# Mutating a minibinder against a cyclic nucleotide-binding domain protein

The target is a cyclic nucleotide-binding domain-containing protein from Lentisphaerota.

Target sequence: MFDQDAYKIPKLKKEFLVQLNDGTKTLQKITFFLNEFSRYSADTQSILEYLNDSTIFIPAIQVQHDKKEYFMIINKNEICYIIEDSVHPIHDKNQKEAIFILSSGQKISGYAYKKTPKDQSRIIDYLTTDDQFIELAQDGKNFVYLNKNYILKVIP

Starting binder: SLRRFLRRRFYMELTLEEAREYYQEYQEGFGDGIFQDESLTPKEREELRQMLRAAAELYLFWLYDNQ

All structures and outcomes here are computed rather than measured, with each mutation's effect inferred from a predicted complex.

## Step 1: E47M, Q50V, A55L

Would this variant bind better or worse than the starting design? Far worse, the model predicts.

In the binder's third helix, Glu47 and Gln50 rest on target Phe57, while Ala55 only grazes target Ile73. Gln50 also hydrogen-bonds to the backbone of target Ile56 and Phe57, which valine's side chain cannot do. That may contribute, but the variant has no reliable placement to inspect. The start remains the working design.

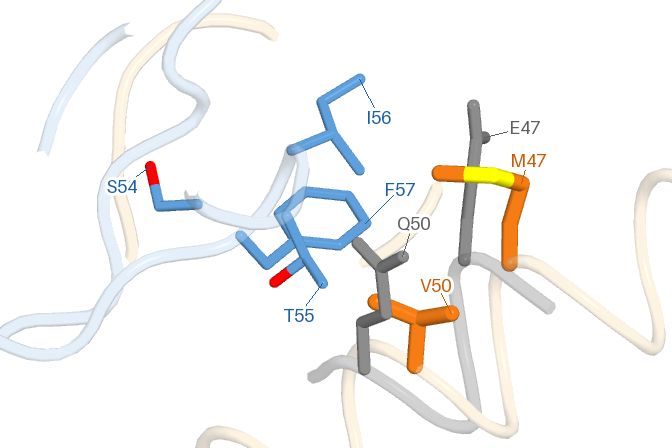
Q50V and E47M beside target Ser54, Thr55, Ile56 and Phe57, with old side chains gray, new ones orange and target residues blue. These views use one predicted model apiece and draw its polar contacts as dashes; the description keeps to bonds found in a majority of the models.

## Step 2: L16M

Does L16M strengthen, weaken or preserve binding? It weakens it, by this estimate.

Leu16, in the binder's second helix, lies against target Phe71. Methionine keeps that contact, but binder Ala19 loses its own with the ring. A branched leucine may seat Phe71 better than a flexible methionine, so Leu16 stays.

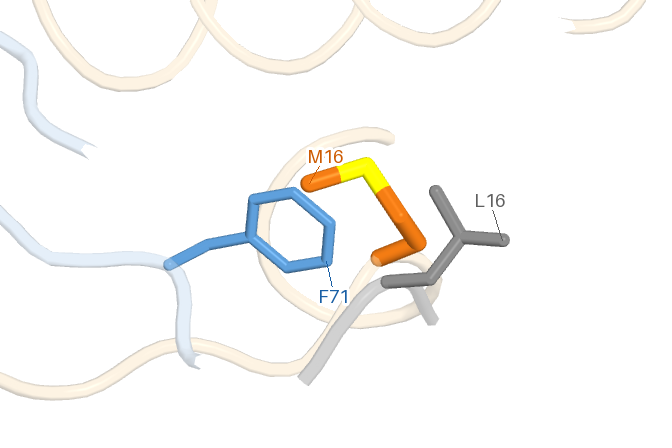
L16M beside target Phe71.

## Step 3: Q27R, L58I

Would this pair bind more weakly or more strongly than the working design? Probably neither; the predictions are roughly equal.

Binder position 27 only brushes the target with either side chain. In the third helix, Leu58 meets target Phe33, Pro59 and Phe71, and isoleucine trades Phe33 for Met72. This greasy patch seems to accept either isomer. Neither mutation is kept.

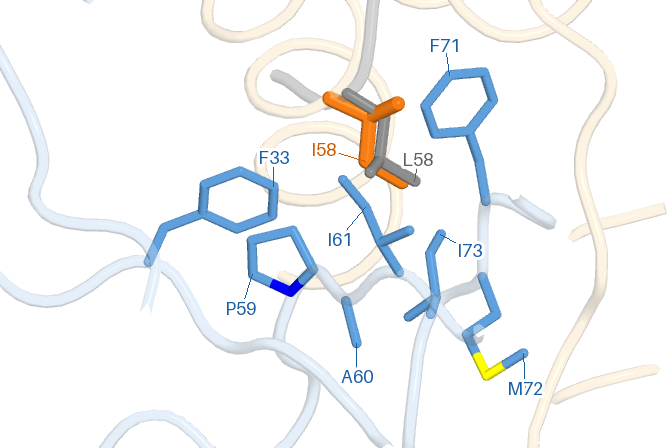
L58I among target Phe33, Pro59, Ala60, Ile61, Phe71, Met72 and Ile73.

## Step 4: A19L, Q27R, Q50R

Gain, loss or no change? A predicted loss.

Leu19 touches target Phe71 as alanine did, and Arg27 stays peripheral. Arg50 still lies on target Phe57 but lacks glutamine's backbone hydrogen bonds and its contact with target Thr55. Binder Ala54 also slips off target Ile58 and Pro59. Losing the glutamine is a plausible cause, though it is not tested alone. The working design stands.

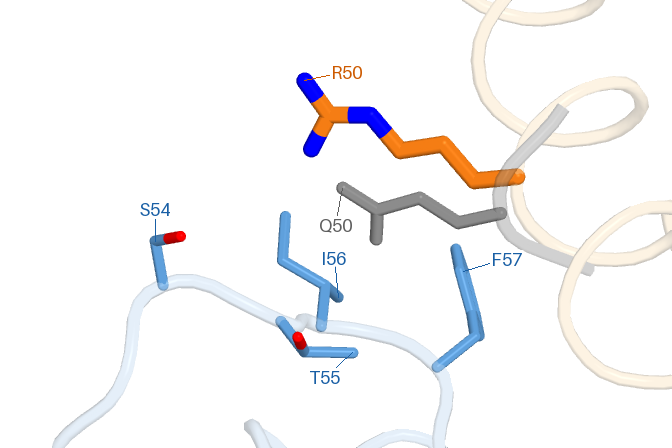
Q50R beside target Ser54, Thr55, Ile56 and Phe57.

## Step 5: A54E

Would the A54E variant bind better or worse? Far worse in the prediction.

Ala54 points its methyl group from the binder's third helix into target Ile58, Pro59 and Ile73. Glutamate probably brings too much bulk, and a charge, to this snug nonpolar spot. The model finds no dependable binding arrangement, and alanine stays.

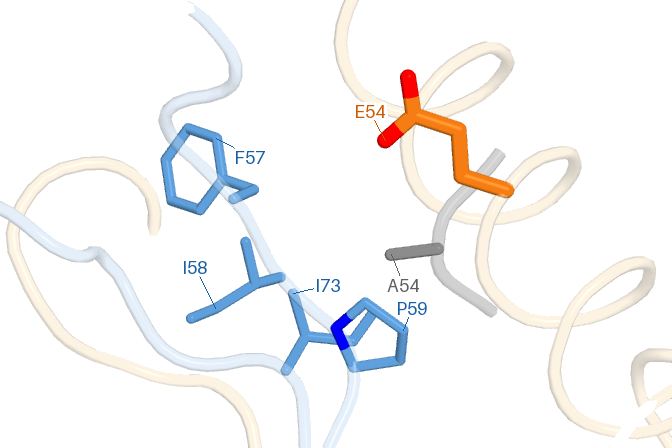
A54E beside target Phe57, Ile58, Pro59 and Ile73.

## Step 6: E47N

What is the best estimate for E47N: stronger, weaker or preserved binding? Stronger, by this estimate.

Binder residue 47 sits against target Phe57 before and after, so the contacts do not explain the gain. A shorter, neutral amide may suit the aromatic ring better than a carboxylate. E47N enters the working design.

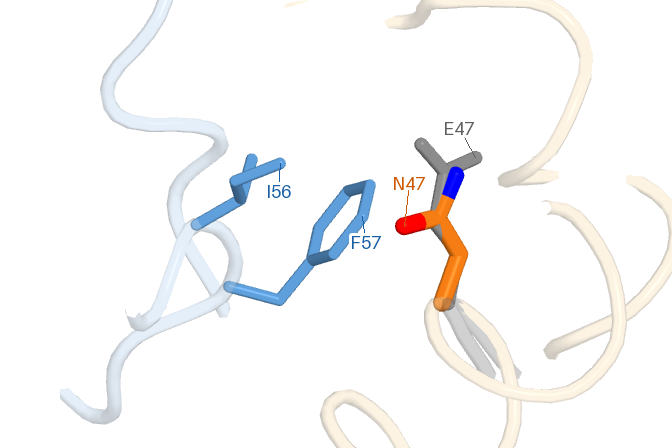
E47N beside target Ile56 and Phe57.

## Step 7: R9K, F10L, L58V

Is binding weaker or stronger with these mutations? Weaker, most likely, according to the model.

In the loop before the binder's strand, Lys9 gives up arginine's faint contacts with target Asn75 and Glu78, while Leu10 keeps phenylalanine's partners. Val58 no longer reaches target Phe33, but neither did Ile58, so that alone is a poor explanation. Valine's smaller volume may matter, as may a backbone hydrogen bond lost between binder Gln50 and target Phe57. All are discarded.

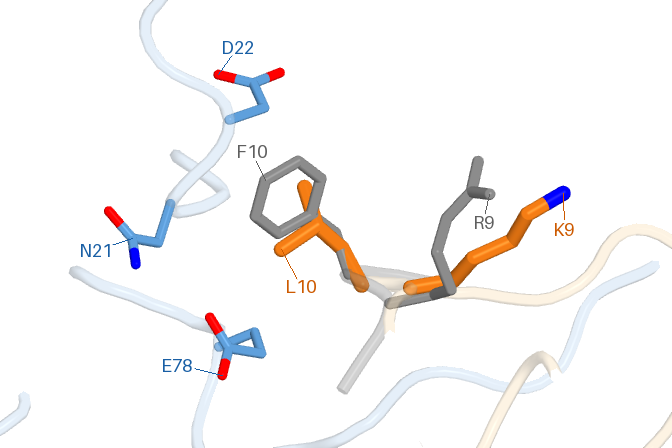
F10L and R9K near target Asn21, Asp22 and Glu78.

## Step 8: K43R, A54F

Do these mutations bring a gain, a loss or no change? A large predicted loss.

Binder Lys43 barely reaches target Ile56, and arginine preserves its charge, so suspicion falls on position 54. Phenylalanine is hydrophobic but probably too large for alanine's niche. As with glutamate there, the binder cannot be placed with confidence. The working design is unchanged.

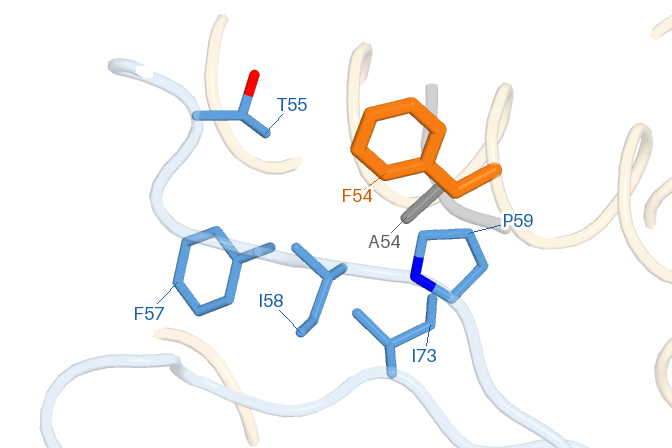
A54F beside target Thr55, Phe57, Ile58, Pro59 and Ile73.

## Step 9: M12Y

Would the M12Y variant bind better or worse than the working design? Neither; it is predicted to bind about the same.

Met12, in the binder's strand, pairs with target Ile73 through a backbone hydrogen bond. Tyrosine preserves the bond and adds side-chain packing on Ile73, without evident benefit. Met12 stays.

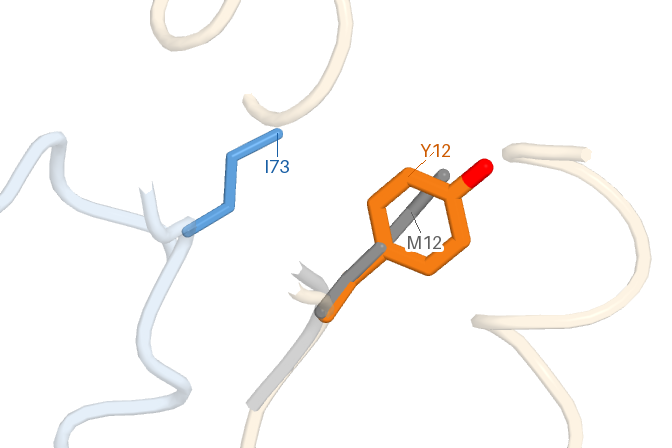
M12Y beside target Ile73.

## Step 10: L14Y, L58T, L60Q

Does this set strengthen, weaken or preserve binding? It weakens it greatly, by this estimate.

Just past the binder's strand, Tyr14 keeps leucine's backbone bond to target Phe71 and spreads over Phe71, Met72 and Ile73. Gln60 picks up target Tyr7. Thr58, however, loses target Pro59 and brings a hydroxyl into a greasy patch. Small or polar residues may suit position 58 poorly, though the blame cannot be separated. Nothing carries forward.

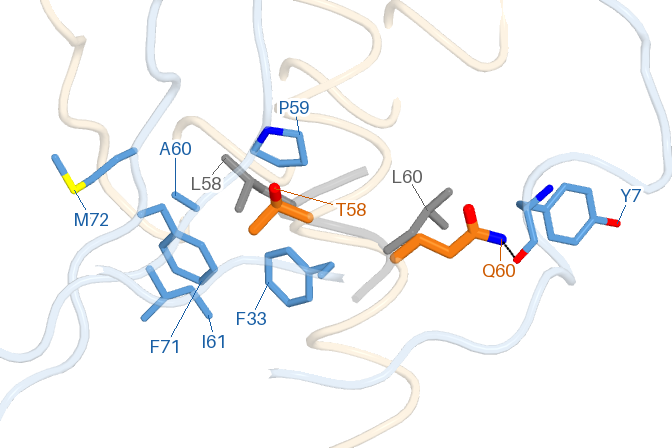
L58T and L60Q with target Tyr7, Phe33, Pro59, Ala60, Ile61, Phe71 and Met72.

## Step 11: F10Y, F61I

Would this variant bind more weakly or more strongly? Probably neither; the model puts it roughly level.

Binder Tyr10 retains target Asp22, Glu78 and the backbone bond to Asn75, but loses Asn21. In the third helix, Ile61 holds target Phe33 and lets go of Lys11. Neither phenylalanine appears essential, but the working design keeps both.

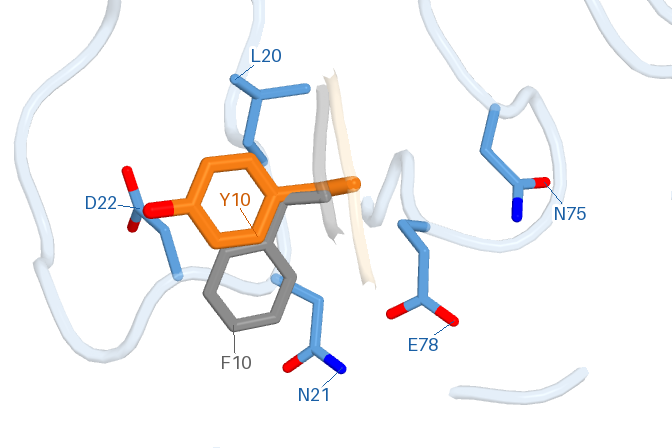
F10Y near target Leu20, Asn21, Asp22, Asn75 and Glu78.

## Step 12: F10T, Y23E, F61Q

Gain, loss or no change from this trio? A predicted gain.

Binder Thr10 keeps the backbone bond to target Asn75, trades Asp22 for Leu20 and adds a hydrogen bond to the Asn21 backbone. Gln61 retains target Lys11 and Phe33, adds Pro10, and hydrogen-bonds to the backbone of Ile9 and Lys11. Glu23 just reaches target Tyr7, where tyrosine had no steady partner.

Exposed backbone in the target's loops plausibly rewards polar side chains that can bond to it. No single mutation can claim the credit, and all three join the working design.

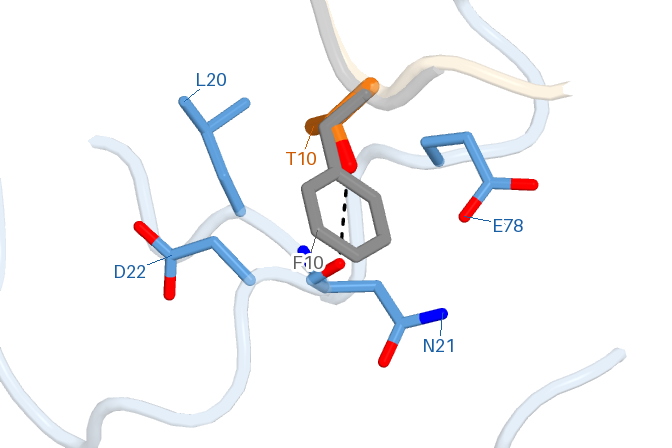
F10T near target Leu20, Asn21, Asp22 and Glu78.

## Step 13: M51A

Would the M51A variant bind better or worse? The prediction is far worse.

Met51, in the binder's third helix, covers target Phe57. Alanine still touches that ring and also meets target Ile73, but the binder shifts, and its Leu16 and Ala19 lose target Phe71. Methionine's length may hold the helix at the right distance for the rest of the interface. It stays.

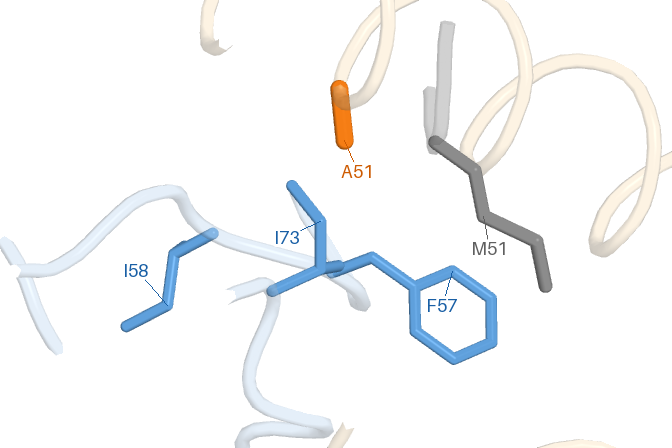
M51A beside target Phe57, Ile58 and Ile73.

## Step 14: L6A, M12Y

Is binding strengthened, weakened or preserved by this pair? Strengthened, by this estimate.

Position 6, in the binder's first helix, makes no lasting target contact either way. Tyr12 keeps the strand's backbone bond and packs on target Ile73 and Phe57, while binder Phe5 leaves Phe57. M12Y alone was neutral in step 9, so the gain may depend on L6A or on the mutations adopted in step 12. Both enter the working design.

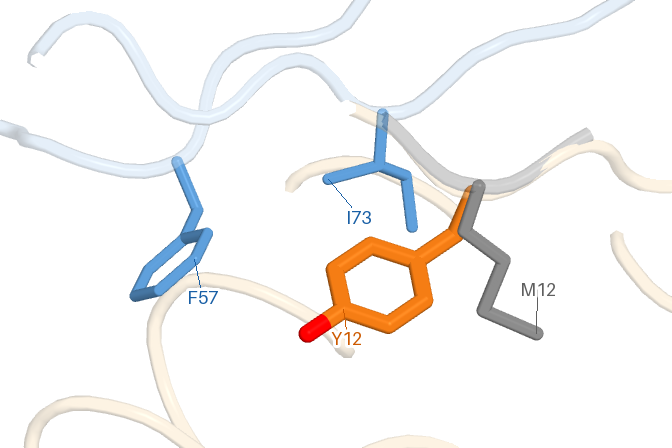
M12Y beside target Phe57 and Ile73.

## Step 15: Y12L, A19Q, Y64L

Weaker or stronger than the working design? Much weaker, the model suggests.

These mutations remove the binder's ring from target Phe57 and Ile73, put a larger polar group beside target Phe71, and take away Tyr64, which packs on target Lys8 and Pro10 and hydrogen-bonds to the Lys8 backbone. Any could matter, and no trustworthy complex emerges to distinguish them. None is kept.

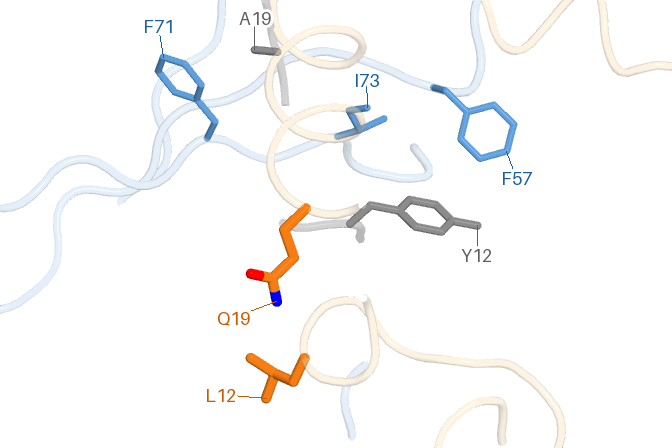
Y12L and A19Q, laid onto the earlier design's pose, with target Phe57, Phe71 and Ile73.

## Step 16: N47Y, A54R, L60R

Is this a gain, a loss or no change? A large loss is predicted.

Binder Asn47 rests on target Phe57, and Leu60 on target Tyr7 and Lys8, where arginine would put like charges close together. Arg54 is the likeliest culprit, since glutamate and phenylalanine there also left the binder without a credible placement, as happens again. The working design stands.

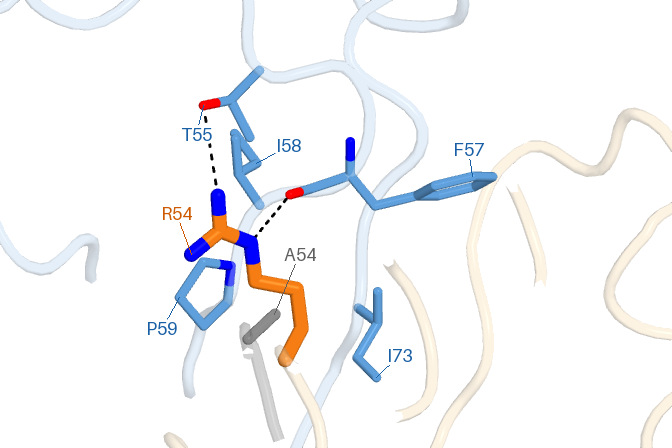
A54R beside target Thr55, Phe57, Ile58, Pro59 and Ile73.

## Step 17: F30E, L60S

Would this variant bind better or worse than the working design? Worse, as modelled.

Phe30, in a binder loop, lies on target Gln4, and glutamate loses that contact. Ser60 still touches target Tyr7 and Lys8 but offers less nonpolar surface, and binder Tyr64 loses its bond to the Lys8 backbone. Thinner coverage of the target's N-terminal helix may explain the drop. Both mutations are discarded.

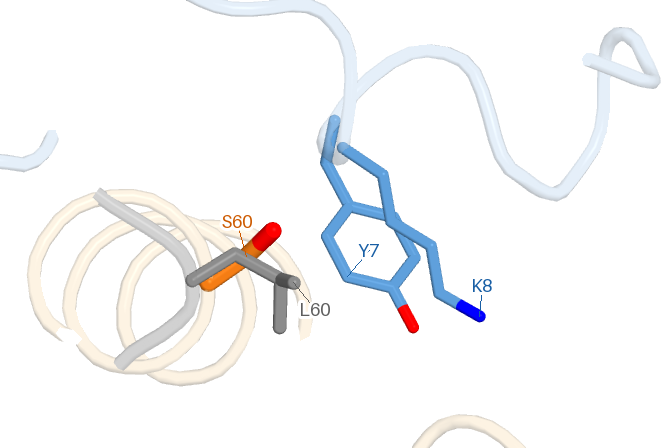
L60S beside target Tyr7 and Lys8.

## The resulting design

The best design overall comes from step 14 and carries L6A, F10T, M12Y, Y23E, E47N and F61Q. Its modelled interface is confident, and it is predicted to bind far better than the start.

Final binder: SLRRFARRRTYYELTLEEAREYEQEYQEGFGDGIFQDESLTPKERENLRQMLRAAAELYLQWLYDNQ

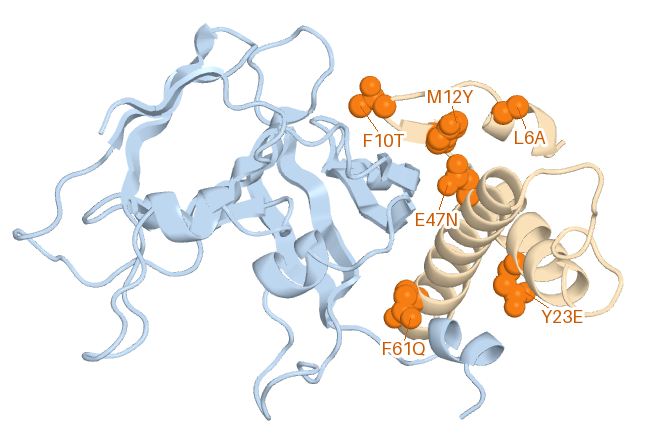
The whole final complex, with the target pale blue, the binder pale orange and side chains that differ from the start as orange spheres.

## What this target wants from a binder

The predictions favor backbone pairing of binder positions 10, 12 and 14 with target Asn75, Ile73 and Phe71, supported by close nonpolar packing. That means tiny Ala54 against target Ile58, Pro59 and Ile73, long Met51 on target Phe57, Leu16 on target Phe71, and leucine or isoleucine at 58. Tyrosine at 12 fits, though its benefit appears to depend on context.

Around this core they favor neutral polar side chains: Asn47 beside target Phe57, and Thr10, Gln50 and Gln61 bonding to the target's backbone. Binder Phe30, Leu60 and Tyr64 cover the target's N-terminal helix and seem worth keeping.

The clearest things to avoid are enlarging position 54 and shrinking position 51. Methionine at 16 is also disfavored. With less certainty, because the mutations came in groups, the predictions argue against replacing Gln50, enlarging Ala19, or putting a smaller or polar residue at 58.